# Designing a minibinder for an actinomycete glycohydrolase

The target is a glycohydrolase from Actinomycetes.

Target sequence: MRVAPLGLVPGLSPEQRSGAAQLQSGLTHGHPAALAASDLTAYAVHVLAQGARPAELCGLLRSYADENRTRYHERWLGDLWRYAHDASPEAFAARGWDTCLAALDRLEEALRAPDPEADPCLATGAGWIAEEALASGLFCFLLFPDEPLTAVRRAACSSGDSDSIACLTGAFAGAHLGAGAWPAEWTGRLEHRDELLAFGAAWDG

Starting binder: SLEDELFSRFISVYALFRIIKKFLNKDFKELEELYQKIVKLYKKFLENGSFSDSEFEEFMKAYDEFFDVAEEILKNN

Structure prediction before any mutation:
Amino acid sequence: MRVAPLGLVPGLSPEQRSGAAQLQSGLTHGHPAALAASDLTAYAVHVLAQGARPAELCGLLRSYADENRTRYHERWLGDLWRYAHDASPEAFAARGWDTCLAALDRLEEALRAPDPEADPCLATGAGWIAEEALASGLFCFLLFPDEPLTAVRRAACSSGDSDSIACLTGAFAGAHLGAGAWPAEWTGRLEHRDELLAFGAAWDG
Amino acid sequence: SLEDELFSRFISVYALFRIIKKFLNKDFKELEELYQKIVKLYKKFLENGSFSDSEFEEFMKAYDEFFDVAEEILKNN
């Protein structure tokens, strides 16, 4: 998931991170829910890297989704909403965020009575769509927030899109525990932080 | 669904074109022509609610050509 490193770039404003994450998501999976899920992924990485406790994460993500529910990043997305059936840019944004909020509901329900031995995809979805992959990745991380290898192993052994789920779990674990928990491929991408900052700032003016 | 698939493909074209125009700030005539063709076809889909088999094939051909041209531009710039 290419949007996770955006959460780690110092100097990006919240608006820059959000707009860049959503625009970048369109390059691979252009659905309003995928745009919102990518934005949420970058935010989760950001707050974890800033020291947010795993126990606070679902609440922080929900508040973020609520705050952004009708926010359309015109500078980044232009008139993209007009190519959907939505009546307004706010409706386009809300449709994506509401889908993510529903996925967070399923995640929080799963976390109330977790079975750490069960297939995470049974609780939060198979992960073949962006918001399911996000919820499943968060689930695996939040079950084992201080055991990054255990968390990633559970994600990798899930019945769904286990590569995507494991990648997301690894991103959250790495942001929480520091660079040593990160896959080597991710270390290389963080070395391109000036390029990520330029991408995030490109539409500010 | 077909609607979701076409929208997903359209967004990727839309996003990549915006990025290329913003960062490279050059006139890429072939890419622009492919972009406008894809936009025209996609708008037709929105108006009609469907594609014929030939319209779908035309869309996918333009889509593939767009990404081939865009990759060459990015490789050389």

All structures and outcomes here are computed rather than measured, so every statement about binding is a prediction from a modelled interface.

## Contacts on the two binder helices

The first mutant, F23R/L46Y, is a far poorer predicted binder than the starting design, our initial reference. F23, on the binder's first helix, lies against target A198, F199, A202 and W203, while L46, on the second, meets target Y83. The mutant has no reliable placement on the target. Putting a charge on F23's nonpolar patch is a plausible cause, though the pair cannot separate the two effects.

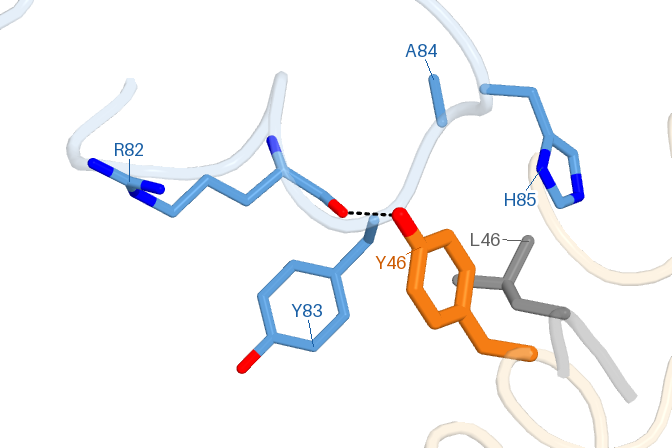
L46Y beside target Y83, A84 and H85, with the old side chain gray, the new one orange and target residues blue. Dashes in these pictures mark polar contacts in a single prediction; a bond that most other predictions lack is treated as absent in the text.

Y14G/V39I brings a large predicted loss, with no dependable bound structure. Binder Y14 normally rests against target L77, L80 and Y83, and hydrogen bonds to D79 and the backbone of residues 77, 79 and 80. Glycine removes that whole side chain, which probably matters more than enlarging binder V39 beside target Y83.

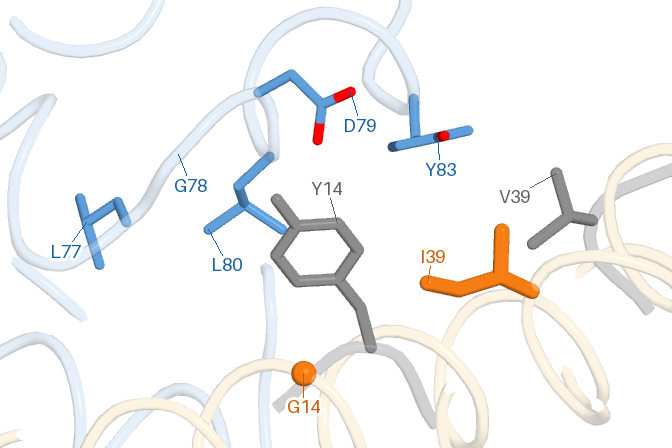
Y14G/V39I with target L77, D79, L80 and Y83.

With I11F/L46Y, the modelled interaction gets stronger. Binder F11 keeps isoleucine's contacts with target G26, G30 and L80 and adds S25 and L35, while Y46 reaches target H85 as well as Y83. The larger side chains seem to cover more surface, although neither can take sole credit. This mutant becomes the reference, and its tolerance of Y46 points to F23R as the earlier problem.

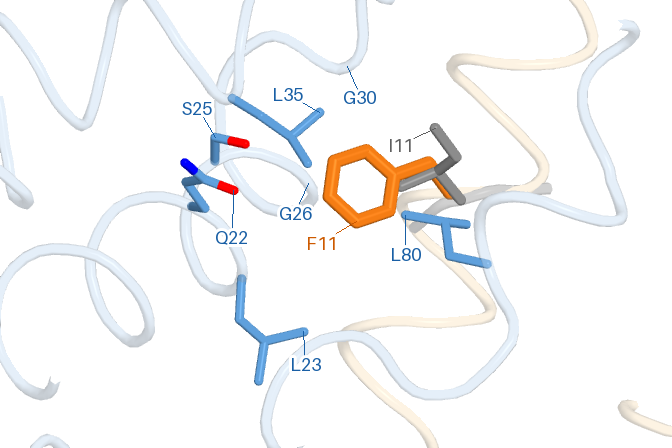
I11F among target S25, G26, G30, L35 and L80.

## The first helix near target W76 and W203

I19W/K22W scores far below the new reference. Binder I19 touches target F199, and K22 lies along target A202 and W203. Two tryptophans roughly a helical turn apart may be too bulky here, but the mutant's position is too uncertain to tell.

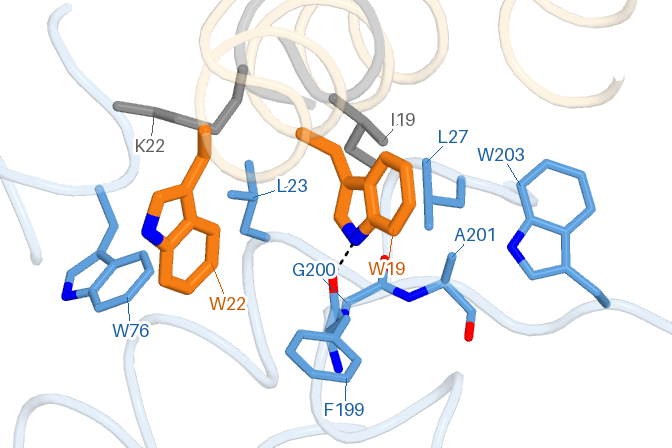
I19W/K22W near target L23, L27, F199 and W203.

The predicted effect of R18V is strongly negative, and the binder finds no convincing orientation. Its R18 had hydrogen bonded to the backbone of target R75 and W76. Valine is short and has no side-chain donor, so losing those bonds is the likely explanation.

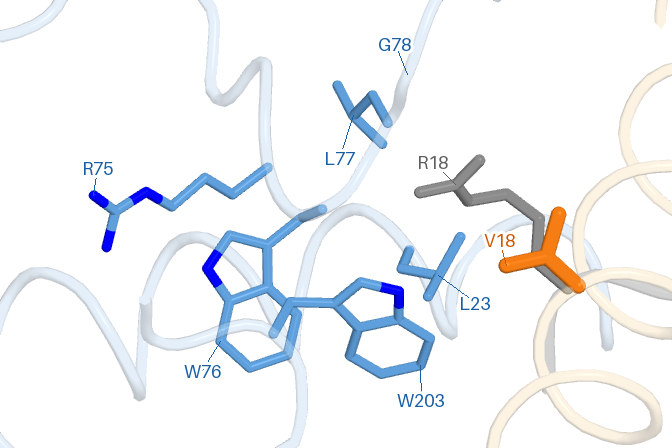
R18V, laid onto the earlier design's pose, near target R75, W76 and W203.

## Around target Y83 and W203

K43E gives a predicted gain and joins the reference. Glutamate touches target Y83 just as lysine did, while binder Y46 loses its contact with that ring. The reversed charge may suit the neighborhood, which includes target R82, but the contacts do not explain the improvement.

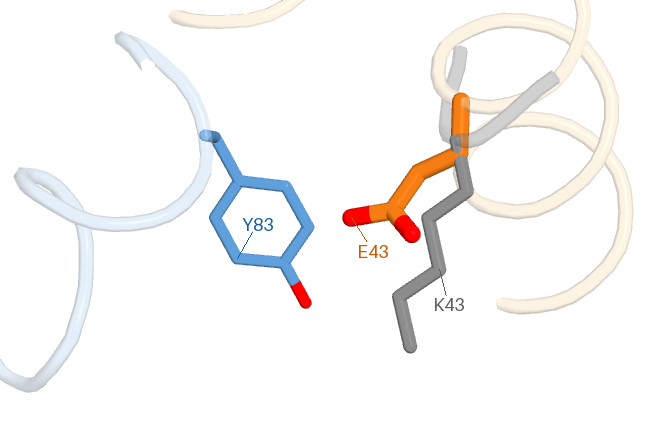
K43E beside target Y83.

K22L makes a much poorer predicted binder. Leucine leaves target A202 and W203 and only grazes target L23. Binder I19 also loses target F199, and F23 loses target A198, despite new contacts for binder A15 and R18. Lysine's long carbon chain apparently reaches a surface that the shorter, branched leucine misses.

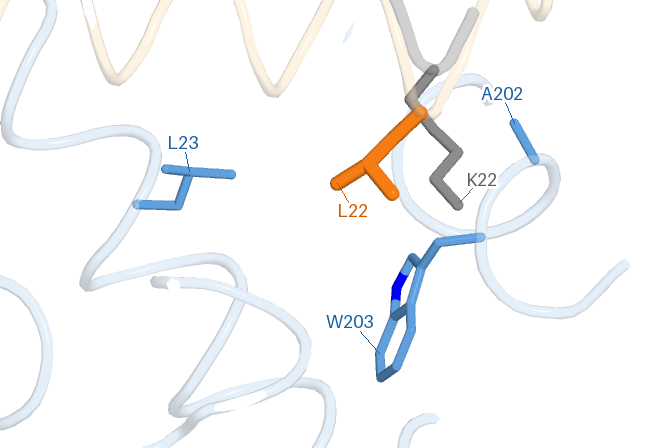
K22L with target L23, A202 and W203.

## The aromatic side chains and a binder loop

For F11W/Y46L, the modelled interaction gets much weaker, leaving no trustworthy pose. Binder F11 fits among target S25, G26, L35 and L80, where tryptophan may be too large. Reverting position 46 may also forfeit the contact with target H85, so the blame remains unassigned.

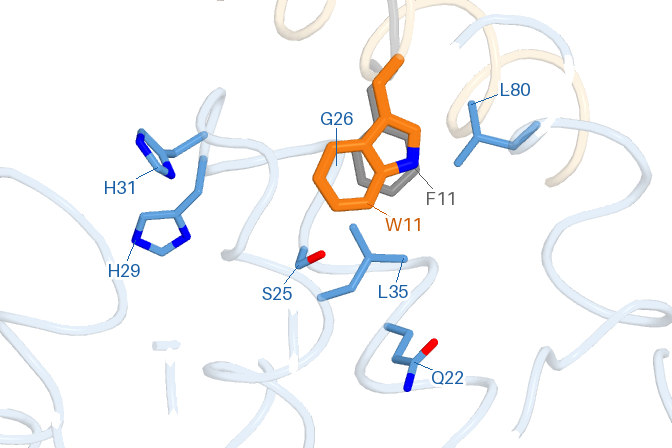
F11W among target S25, G26, L35 and L80.

F7L/F10L scores well below the reference. Binder F7 spans target P32, L80, Y83 and A84, but leucine retains only A84. L10 still touches target Y83. Elsewhere, binder Y14 and Y42 lose hydrogen bonds to the backbone of target L80 and Y83, respectively. The smaller side chains may let the binder settle differently, with new contacts to target H31 failing to compensate.

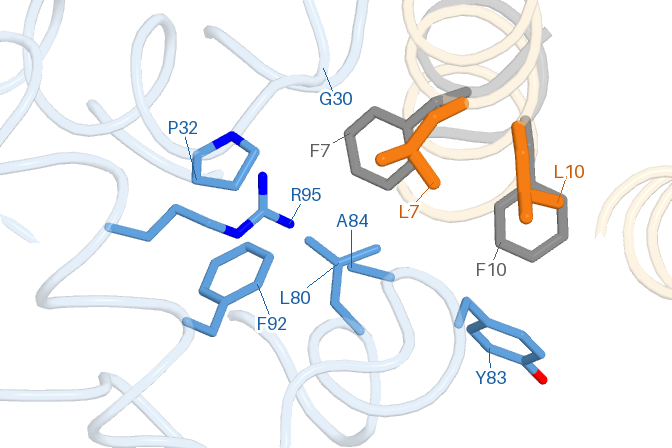
F7L/F10L near target P32, L80, Y83 and A84.

F51L produces a large predicted loss. Neither side chain at this binder loop position makes lasting contact with the target, yet binder Y14 loses target Y83 and F7 trades target P32 for G30. Perhaps F51 supports the binder's fold, an effect the contacts cannot establish.

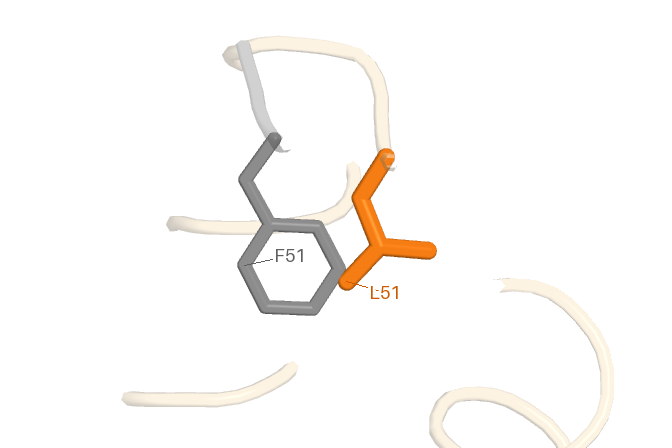
F51L, with no target residue close enough to be drawn.

## The target loop around G78

Y14W/R18V is a far poorer predicted binder, without a well-defined bound position. It alters both side chains that hydrogen bond to target residues 75 to 80. R18V was already damaging alone, so this says little about tryptophan itself.

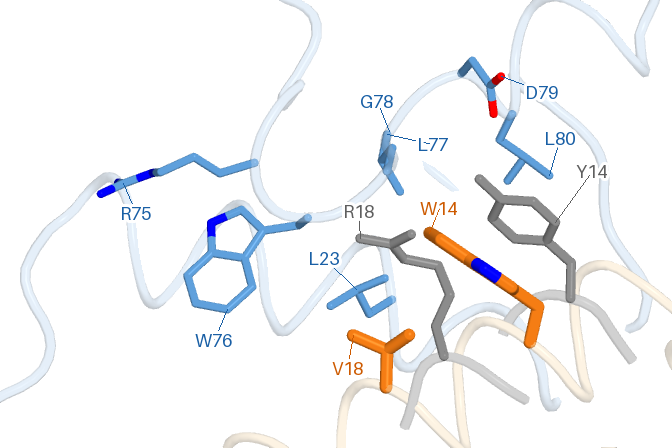
Y14W/R18V beside target R75, W76, L77, D79 and L80.

Y14N has a sharply negative predicted effect and cannot be placed reliably. Asparagine can form hydrogen bonds, but it probably falls short of target D79, and it lacks the ring that lay against target L77, L80 and Y83.

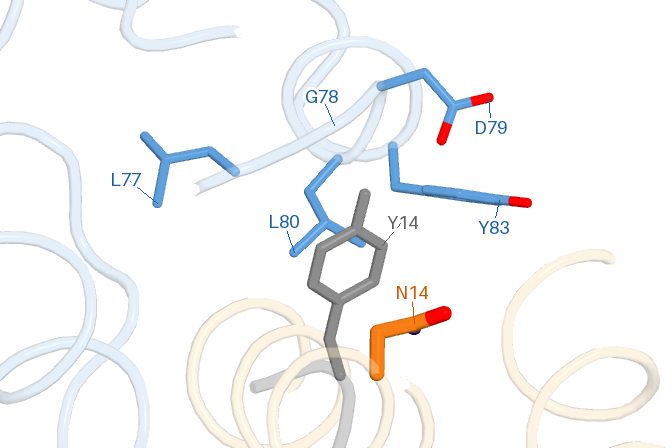
Y14N near target L77, D79, L80 and Y83.

Y14H also scores far below the reference, again with an uncertain pose. Histidine offers a ring and polar atoms, but less reach. Together, the substitutions suggest that this site needs tyrosine's particular shape, a broad ring with a hydroxyl at its tip.

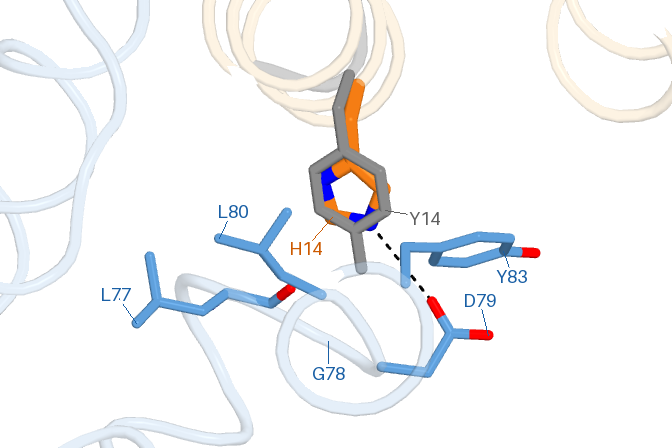
Y14H near target L77, D79, L80 and Y83.

## The second helix and the contacts around it

L41I is a better predicted binder and becomes the reference. Neither leucine nor isoleucine consistently touches the target from this second-helix position. However, binder E43 gains a hydrogen bond to target H85, and R18 now rests against target W203. Moving the side chain's branch point may subtly adjust how the helices sit.

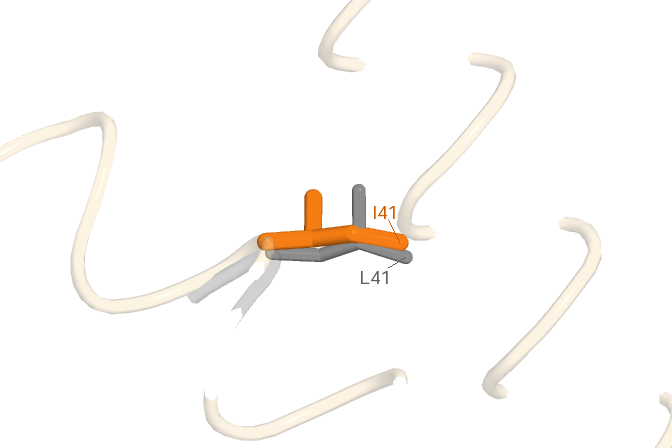
L41I, with no target residue near enough to be shown.

On this reference, K22L again causes a large predicted loss. Leucine gives up target A202 and W203 and finds no steady replacement. Binder R18 also loses target W203, and F23 loses target A202, reinforcing the idea that K22 helps seat this stretch of helix.

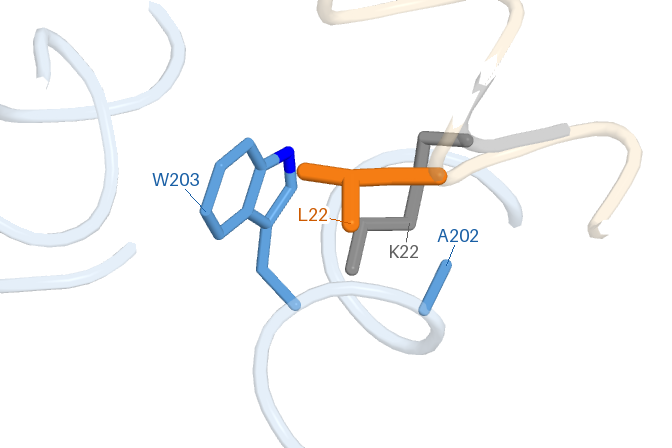
K22L beside target A202 and W203.

With F7T/K22L, the modelled interaction becomes far weaker. Binder F7 had covered target L80, Y83, A84 and F92, whereas the small, polar threonine only brushes target G30. The binder shifts, bringing L22 against target W76 and pulling F11 off target G26 and L35. Since K22L is costly alone, threonine's share is unclear.

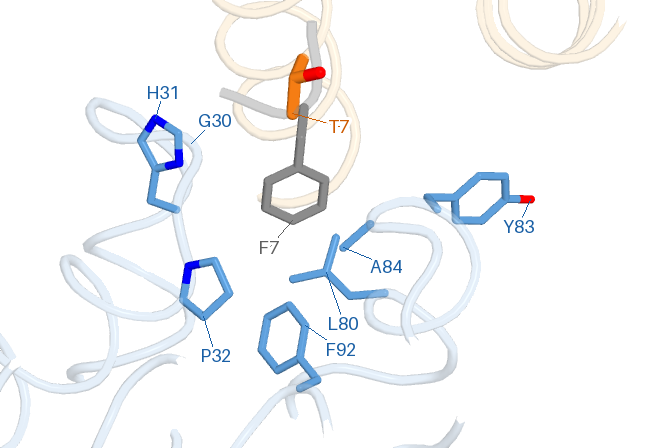
F7T near target G30, L80, Y83, A84 and F92.

The predicted effect of K22L/Y46L is heavily negative, and no credible complex emerges. The pair removes the lysine against target A202 and W203 and the tyrosine against target H85. K22L alone could account for a loss, so the value of Y46 remains unresolved.

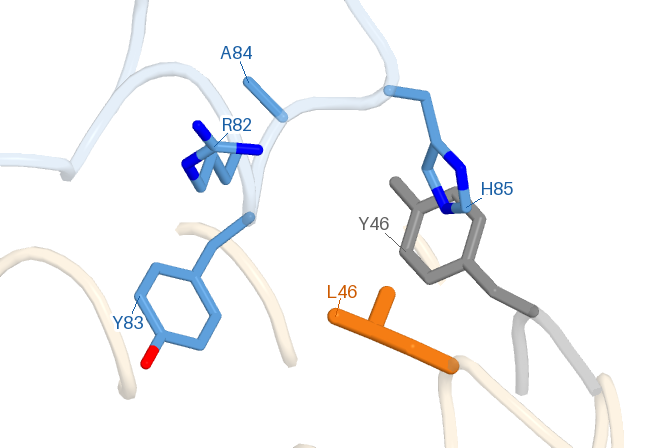
Y46L near target Y83, A84 and H85.

## The whole interface

The best design carries I11F/L41I/K43E/L46Y. It is a far better predicted binder than the starting design, with a confidently modelled interface.

Final binder: SLEDELFSRFFSVYALFRIIKKFLNKDFKELEELYQKIVKIYEKFYENGSFSDSEFEEFMKAYDEFFDVAEEILKNN

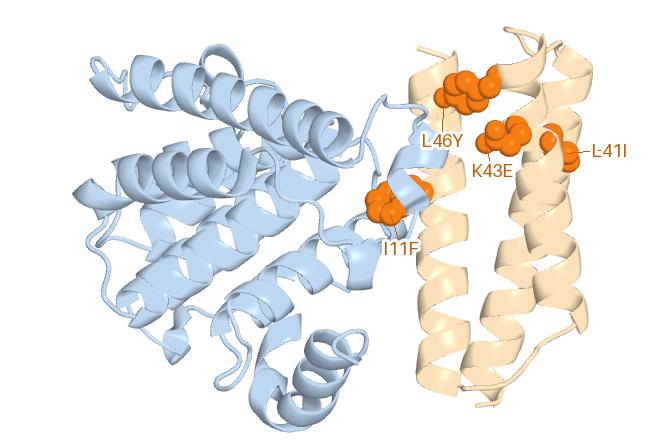
The final complex, with the target pale blue, the binder pale orange and side chains that differ from the start shown as orange spheres.

The predictions favor a first helix that combines aromatic packing with well-placed hydrogen bonds. Binder Y14 and R18 engage target residues 75 to 80, largely through the backbone. F7 and F10 cover the area around target Y83, and F11 fits between target G26, L35 and L80. Farther along, I19, the long chain of K22 and the ring of F23 meet the nonpolar surface from target A198 to W203.

On the second helix, the predictions favor keeping V39 and Y42 against target Y83, with glutamate at 43 and, less certainly, tyrosine at 46 reaching target H85. Away from the interface, they prefer isoleucine at 41 and phenylalanine at 51.

The clearest things to avoid are shorter side chains at binder positions 14, 18 and 22. Evidence from paired substitutions also argues, more tentatively, against shrinking F7 or F10, putting a charge at 23, or placing tryptophan at 11, 19 or 22.